The target was a HicA family toxin from a bacterial type II toxin-antitoxin system. Its site comprised an arginine-rich helix, the adjacent β-strands and a glycine-rich loop.

Target sequence: MPSHSDLPGDLSRRKLLRALSRIGFTISTVGGKGDHFKVTWPRTQKSVTVDGEMVRKDQLRYILKEIEMYSNGDVTWERIKREL

Starting minibinder, 75 residues: SEEEERQLNLDIEELLRMAARVAERILRAHGLSARRKDYYLTYTRRRGRNYFRVTSKGRNFYMAYRRRRSIPLPQ

This is the structural model for those sequences.
């Protein structure tokens, strides 16, 4: 699990979604504006929400923790970082 | 390949906006509401290709990304 000090400051939602889709996450959106994104690991069907055009460092840490847990350790920050 | 490089650089949010226009045509053709709040889109990448699913009232409609436009797939 990544430490807070190993993360960039902010990360654009566009880059994060692209990286996760390349790894194999499904991405869903719902709502009148299309600005609520949910990323789902297909094997476990567990999801985390990615909102806001910029994902702040504290939000990123939470998202990465959930992703690593939901993917049973297969999707780490290092793997995601290679796809940014 | 050039196709693979272009797919890797696609803006997912823009793809979903484009897919919404196609999805709404599909929904209207099936007598379903095309309001954004009444359906949801799901994006999946499989074997280097982009696929979209439109879900409304328990029904699913599938679309595949083509070089310039999404094209509905048979259900």
């Amino acid at each position: 699990m990544p430490s807070h000090s190993d993360l960039p400051g902010d990360l654009s939602r566009r880059k994060l979604l692209r990286a996760l889709s390349r790894i194999g996450f499904t991405i869903s959106t719902v709502g009148g504006k299309g600005d609520h994104f949910k990323v789902t690991w297909p094997r476990t069907q567990k999801s985390v929400t990615v909102d806001g055009e910029m994902v702040r460092k504290d939000q990123l840490r939470y998202i990465l923790k959930e992703i690593e847990m939901y993917s049973n350790g297969d999707v780490t920050w290092e793997r995601i970082k290679r796809e940014l | 390949s050039e196709e693979e490089e272009r797919q890797l650089n696609l803006d997912i949010e823009e793809l979903l906006r484009m897919a919404a226009r196609v999805a709404e045509r599909i929904l209207r053709a099936h007598g379903l509401s095309a309001r954004r709040k009444d359906y949801y889109l799901t994006y999946t990448r499989r074997r280097g290709r982009n696929y979209f699913r439109v879900t409304s009232k328990g029904r699913n409609f599938y679309m595949a990304y083509r070089r310039r436009r999404s094209i509905p797939l048979p259900q």

Every structure and outcome described here came from computation, and none from experiment.

In the starting model, the binder's first strand paired with target Ile27 and Thr29, while its second helix lay against target Arg13, Leu17, Ile27, Thr29 and Phe37. Each mutant was made from, and compared with, the best design so far, called the parent sequence.

The first mutation, E13D, shortened a glutamate in the binder's second helix that formed a salt bridge with target Arg13 and rested on target Phe37. It was predicted to be deleterious. No reliable complex emerged, but aspartate keeps the charge, so lost reach was the likely cause.

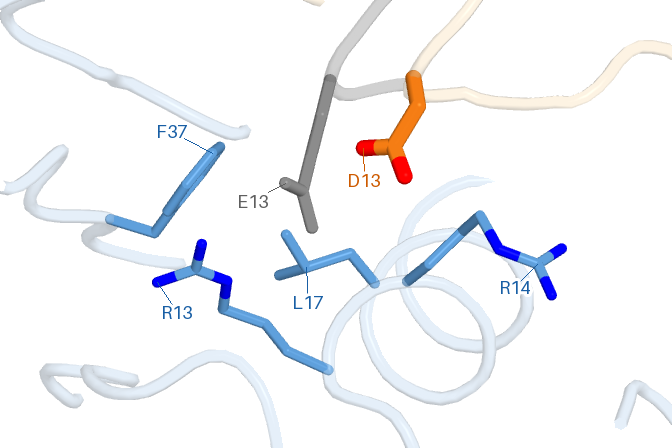
E13D is shown with the old side chain in gray, the new one in orange, and target Arg13, Arg14, Leu17 and Phe37 in blue. The close-ups each come from a single predicted structure, whose polar contacts are dashed; the text counts only contacts that most of the models share.

D11F replaced a binder loop aspartate lying against target Arg14. The prediction was deleterious, and the binder could not be placed with confidence. An aromatic ring probably suited the positive arginine less well than a carboxylate did.

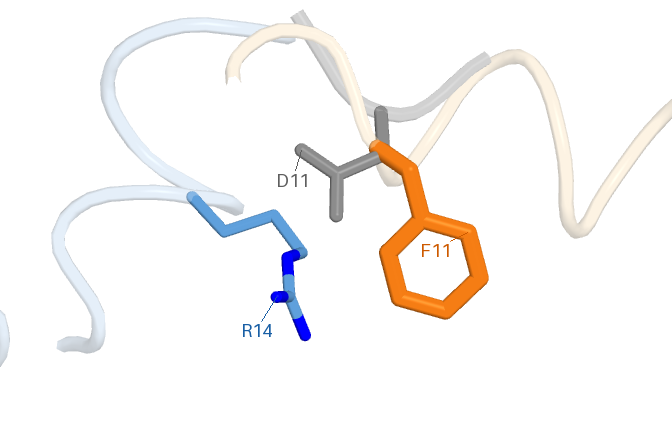
D11F is shown beside target Arg14.

The next mutant combined L8W, L10T, Y39G and Y40W. Binder Leu8 and Leu10 had grazed target Arg18, binder Tyr40 had grazed target Thr29, and binder Tyr39 had no persistent partner. The set was predicted to be strongly deleterious. Without a dependable model, the loss could not be traced to any one mutation.

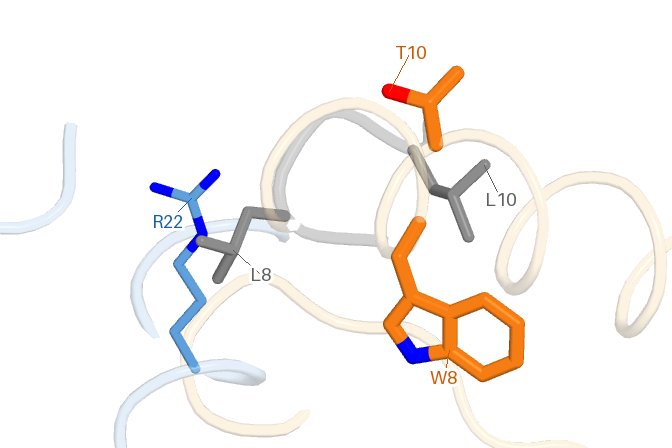
L8W and L10T are superimposed on the parent's pose near target Arg22.

I12V removed one carbon from a side chain of the binder's second helix that sat against target Leu17 and Ile27. This was predicted to be beneficial, and the mutant became the parent sequence. Valine kept both contacts, while binder Arg36 gained contacts with target Thr29 and Lys33, and binder Arg45 with target Ser21. The smaller side chain may have let the surfaces settle closer together.

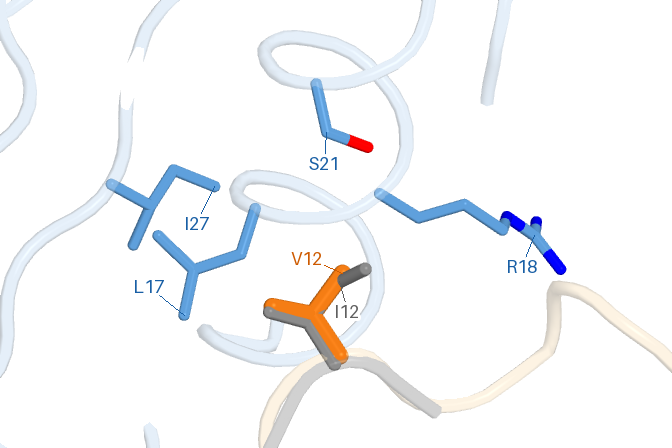
I12V is shown among target Leu17, Arg18, Ser21 and Ile27.

In the binder's first strand, T42F replaced a threonine hydrogen-bonded to target Ser28. Predicted to be beneficial, it was carried forward. The ring lay across target Thr26 and Ser28, and binder Arg36 and Tyr39 formed backbone hydrogen bonds with target Gly31, although Arg36 gave up its recent contacts and binder Leu16 left target Thr29. Covering the face of the target strand was apparently worth more than the threonine's hydrogen bond.

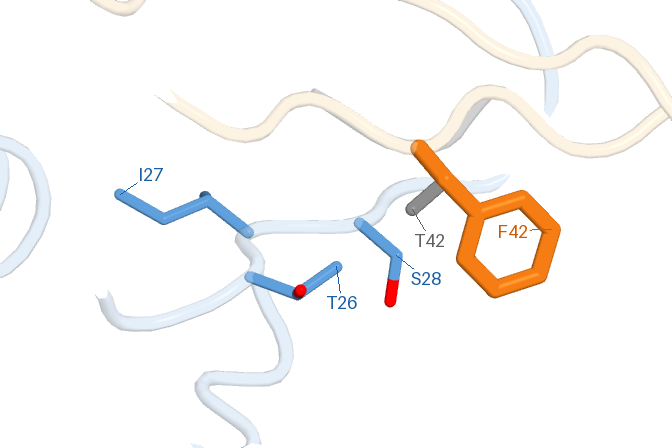
T42F is shown with target Thr26, Ile27 and Ser28.

A20L enlarged an alanine of the binder's second helix that just brushed target Gly32. The predicted effect was strongly deleterious. Leucine found no lasting contact, and binder Tyr39 lost its bond to target Gly31, though binder Arg36 regained target Thr29. There may have been too little room beside the target loop.

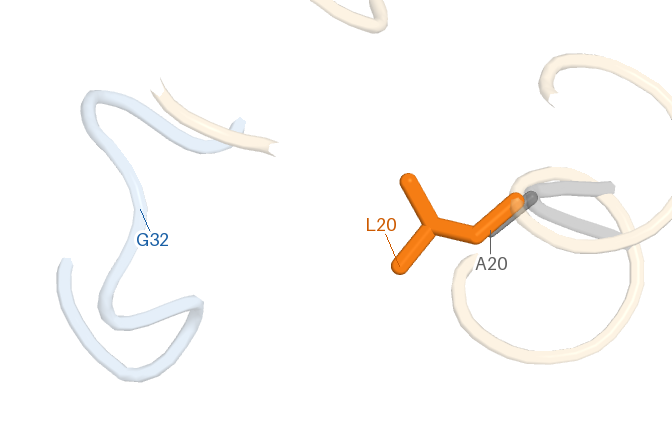
A20L is shown near target Gly32.

L41Y altered a binder strand residue whose backbone paired with target Thr29. It was predicted to be strongly deleterious and gave no trustworthy complex. Tyrosine can make the same backbone bond, so its bulky ring was the more plausible problem.

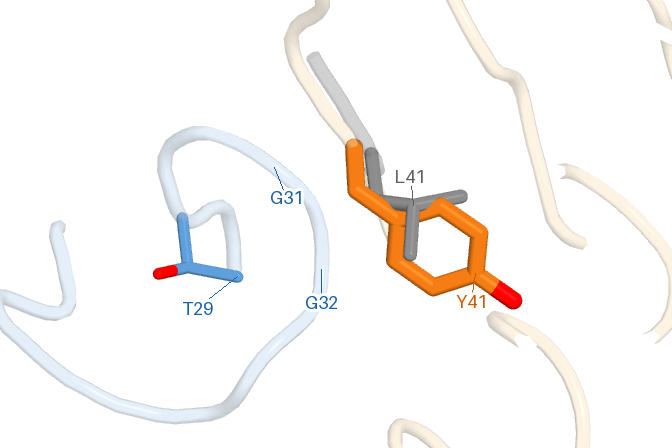
L41Y is shown with target Thr29, Gly31 and Gly32.

Y40T, Y43L, K57R and R68G were introduced together. Binder Tyr40 had rested on target Val30, and binder Tyr43 on target Ser21 and Ile27, with a backbone bond to the latter; the two loop residues had no stable contacts. The combination was predicted to be beneficial, and all four mutations entered the parent sequence.

Binder Leu43 kept the backbone bond without the packing, and binder Thr40 only skimmed target Ser28 and Thr29. Elsewhere, binder Asn9 bonded to target Arg22, and binder Leu16 and Arg36 returned to target Thr29. The bonds to target Gly31 were lost, as was the contact of binder Arg45 with target Arg22. Smaller strand side chains may have allowed the binder to shift, but no single mutation could be credited.

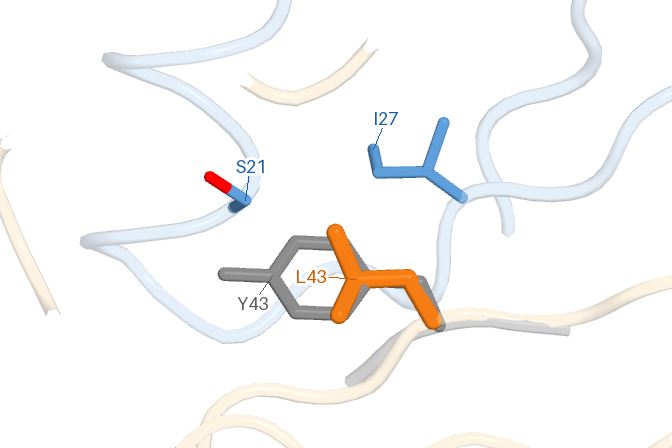
Y43L is shown beside target Ser21 and Ile27.

L41E put a carboxylate on the binder residue paired with target Thr29. A strongly deleterious effect was predicted, with no well-defined binding mode. One possible cause was the cost of partly shielding a charge from water as the strands paired.

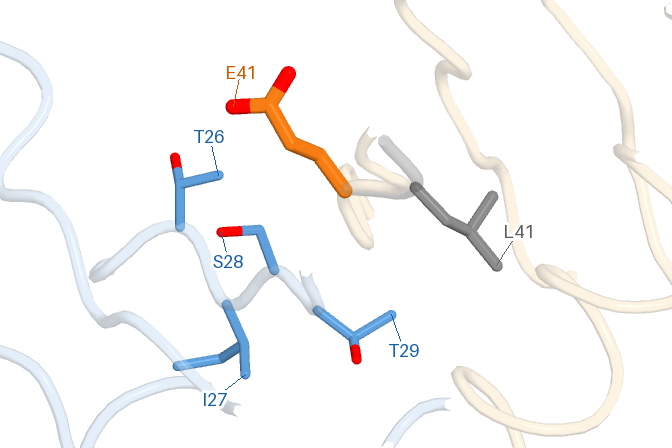
L41E is shown with target Thr26, Ile27, Ser28 and Thr29.

L16A truncated the binder helix leucine that packed against target Thr29 and Phe37. This mutant was predicted to be strongly deleterious. Alanine reached neither residue, and binder Thr44 lost its hydrogen bond to target Thr26. New contacts, including a salt bridge from binder Arg36 to target Asp35, apparently could not replace the hydrophobic packing.

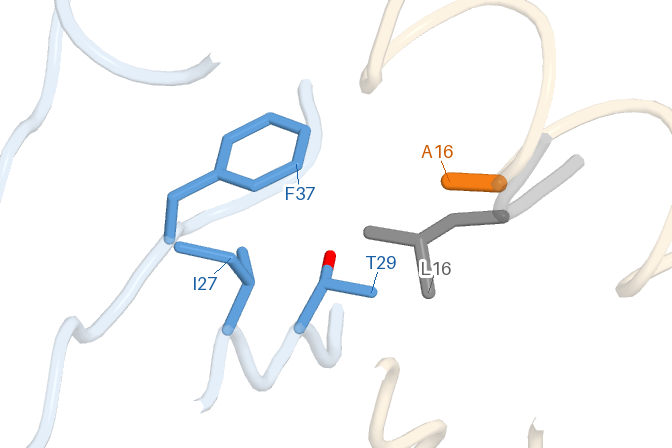
L16A is shown with target Ile27, Thr29 and Phe37.

E13D was then made in the current parent, where the glutamate bridged to target Arg13 and lay on target Leu17 and Phe37. Here the prediction was strongly deleterious. Aspartate only grazed these residues and target Arg14, and formed no salt bridge, supporting the inference that length mattered.

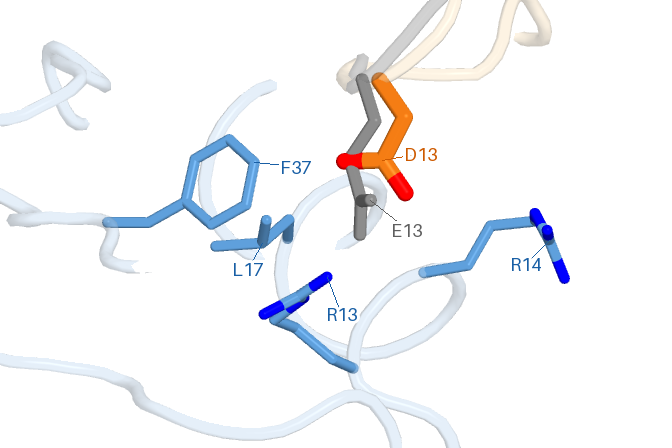
E13D is shown among target Arg13, Arg14, Leu17 and Phe37.

R45A removed a binder strand arginine that packed against and hydrogen-bonded to target Ser21. It was predicted to be strongly deleterious. The binder's placement became uncertain, perhaps because alanine left this part of the target helix uncovered.

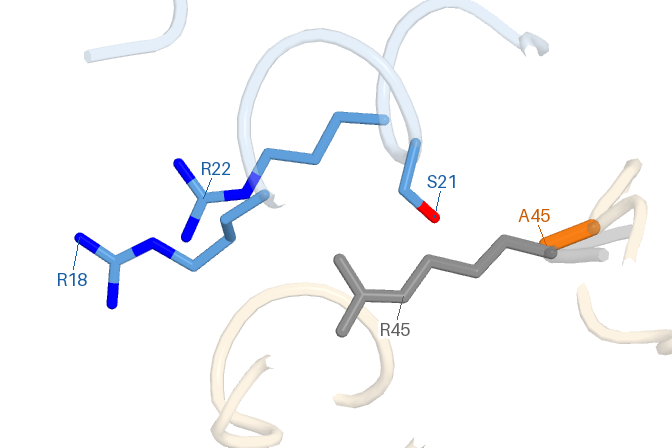
R45A is shown near target Arg18, Ser21 and Arg22.

R45Y exchanged the same partner of target Ser21 for an aromatic residue. The change was predicted to be neutral, and the parent was retained. Tyrosine made only glancing contact with target Ser21, Arg22 and Gly24. Comparison with alanine suggested that side-chain size mattered more here than positive charge.

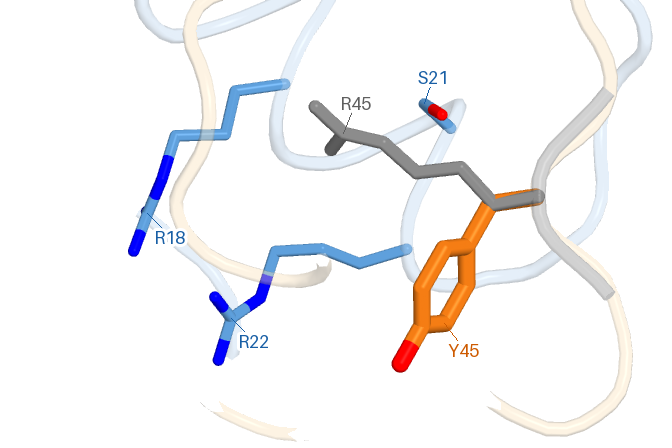
R45Y is shown near target Arg18, Ser21 and Arg22.

Another mutant carried L8S, E13D, R36L and R45A, at binder positions that had made polar bonds to target Arg22, Arg13, Thr29 and Ser21, respectively. Together they were predicted to be strongly deleterious, and no credible complex resulted. E13D and R45A had each been costly alone, so the effects of the other two remained unknown.

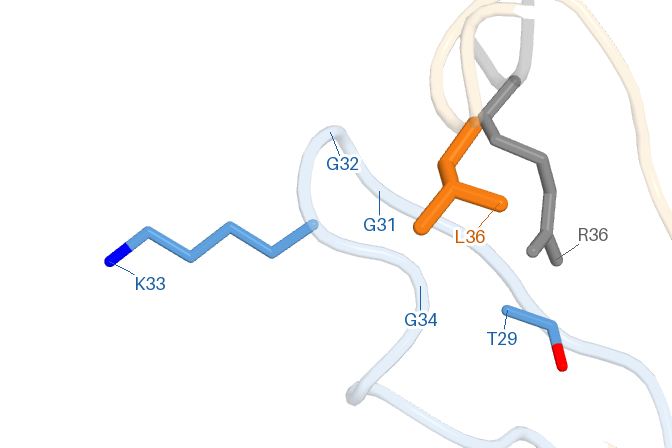
R36L is shown with target Thr29, Gly31, Gly32, Lys33 and Gly34.

L41N placed a small amide on the binder residue whose backbone bonded to target Thr29. Its predicted effect was neutral, and it was not kept. The backbone bond survived, and binder Arg36 and Tyr39 regained target Gly31. Against this, the bonds from binder Leu8 to target Arg22 and from binder Arg36 to target Thr29 were lost, and binder Arg17 approached the like charge of target Arg14. Position 41 thus seemed to need an uncharged side chain of modest size, though not necessarily a hydrophobic one.

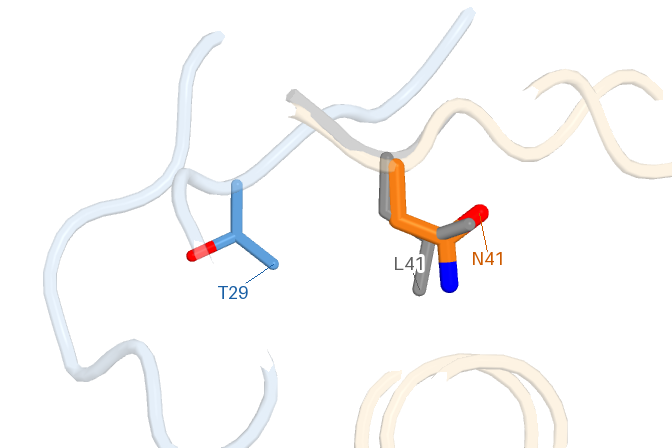
L41N is shown beside target Thr29.

D11K reversed the charge of the binder aspartate that by now formed a salt bridge with target Arg14. The reversal was predicted to be strongly deleterious. Lysine still lay against the arginine, presumably turning attraction into repulsion, and binder Leu16 slipped off target Thr29.

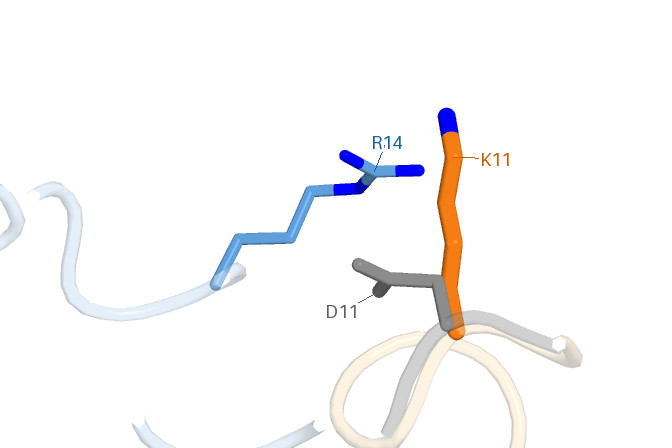
D11K is shown beside target Arg14.

N9E, R36K, Y39F and S56Y came as a group. Binder Asn9 had hydrogen-bonded to target Arg18 and Arg22, and binder Arg36 had contacted target Thr29 and Gly32; the other two had no consistent partners. The group was predicted to be deleterious. Binder Lys36 and Phe39 made backbone bonds to target Gly31, but binder Glu9 held neither arginine despite its opposite charge, and binder Leu8 lost its bond to target Arg22. Losses at the target helix may have outweighed gains at the loop.

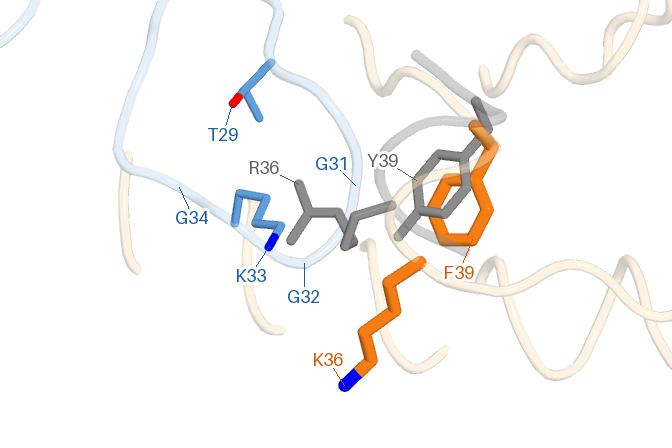
R36K and Y39F are shown with target Thr29, Gly31, Gly32, Lys33 and Gly34.

L8F, N9Q, F42R and R45S changed two binder helix residues that between them engaged target Arg18 and Arg22, and two strand residues that covered target Thr26, Ser28 and Ser21. The predicted outcome was strongly deleterious. Binder Phe8 and Gln9 disengaged, binder Arg42 touched only target Thr26, and binder Ser45 kept a hydrogen bond to target Ser21 without packing. Binder Thr44 also lost its bond to target Thr26, so several losses probably contributed.

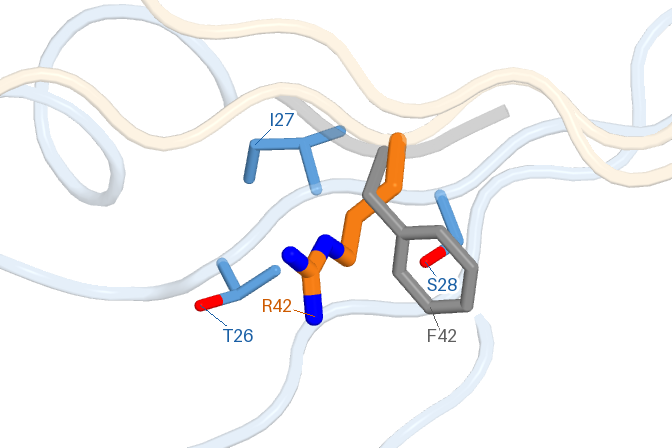
F42R is shown with target Thr26, Ile27 and Ser28.

L16H introduced a polar ring in place of the binder leucine resting on target Thr29 and Phe37. It was predicted to be strongly deleterious, even though histidine kept both contacts and hydrogen-bonded to the backbone of target Ile27. Its own contacts did not explain the result. Burying a polar group may have been costly; in addition, binder Thr44 lost target Thr26 and binder Arg17 neared target Arg14.

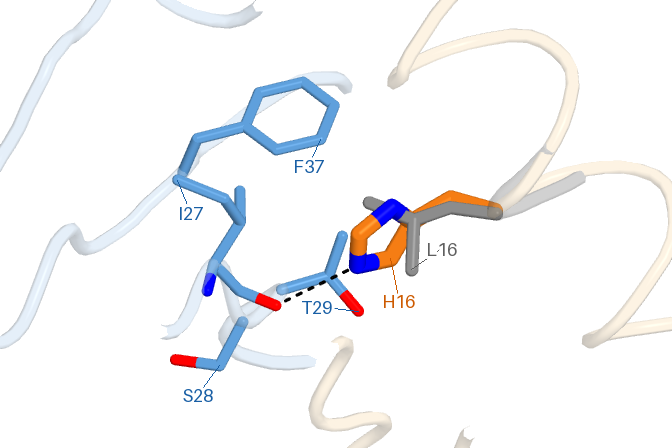
L16H is shown among target Ile27, Ser28, Thr29 and Phe37.

The best design overall carried I12V, Y40T, T42F, Y43L, K57R and R68G. It was predicted to be far better than the start, with a confidently modelled interface.

Final sequence: SEEEERQLNLDVEELLRMAARVAERILRAHGLSARRKDYTLFLTRRRGRNYFRVTSRGRNFYMAYRRGRSIPLPQ

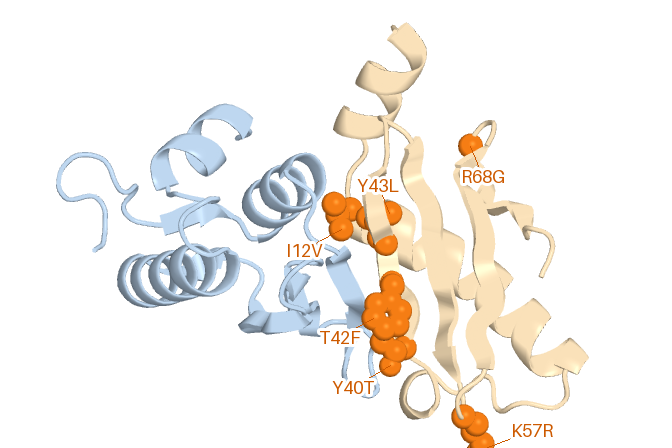
The final complex is shown with the target in pale blue, the binder in pale orange, and side chains that differ from the start as orange spheres.

The predictions favored a binder strand paired with target Thr29 and Ile27 through the backbone of positions 41 and 43. Along it, they preferred a modest, uncharged side chain at 41, phenylalanine at 42 over target Thr26 and Ser28, and a large residue at 45 beside target Ser21. In and just before the binder's second helix, they favored valine at 12 against target Leu17 and Ile27, leucine at 16 against target Phe37, aspartate at 11 for target Arg14, and the full reach of glutamate at 13 for target Arg13. Hydrogen bonds from binder Leu8, Asn9, Arg36 and Thr44 completed the modelled interface, although none of these positions was tested alone. The changes to avoid were loss of the acid at 11, a shorter acid at 13, a small or polar residue at 16, added bulk at 20, an aromatic or acidic residue at 41, and truncation at 45.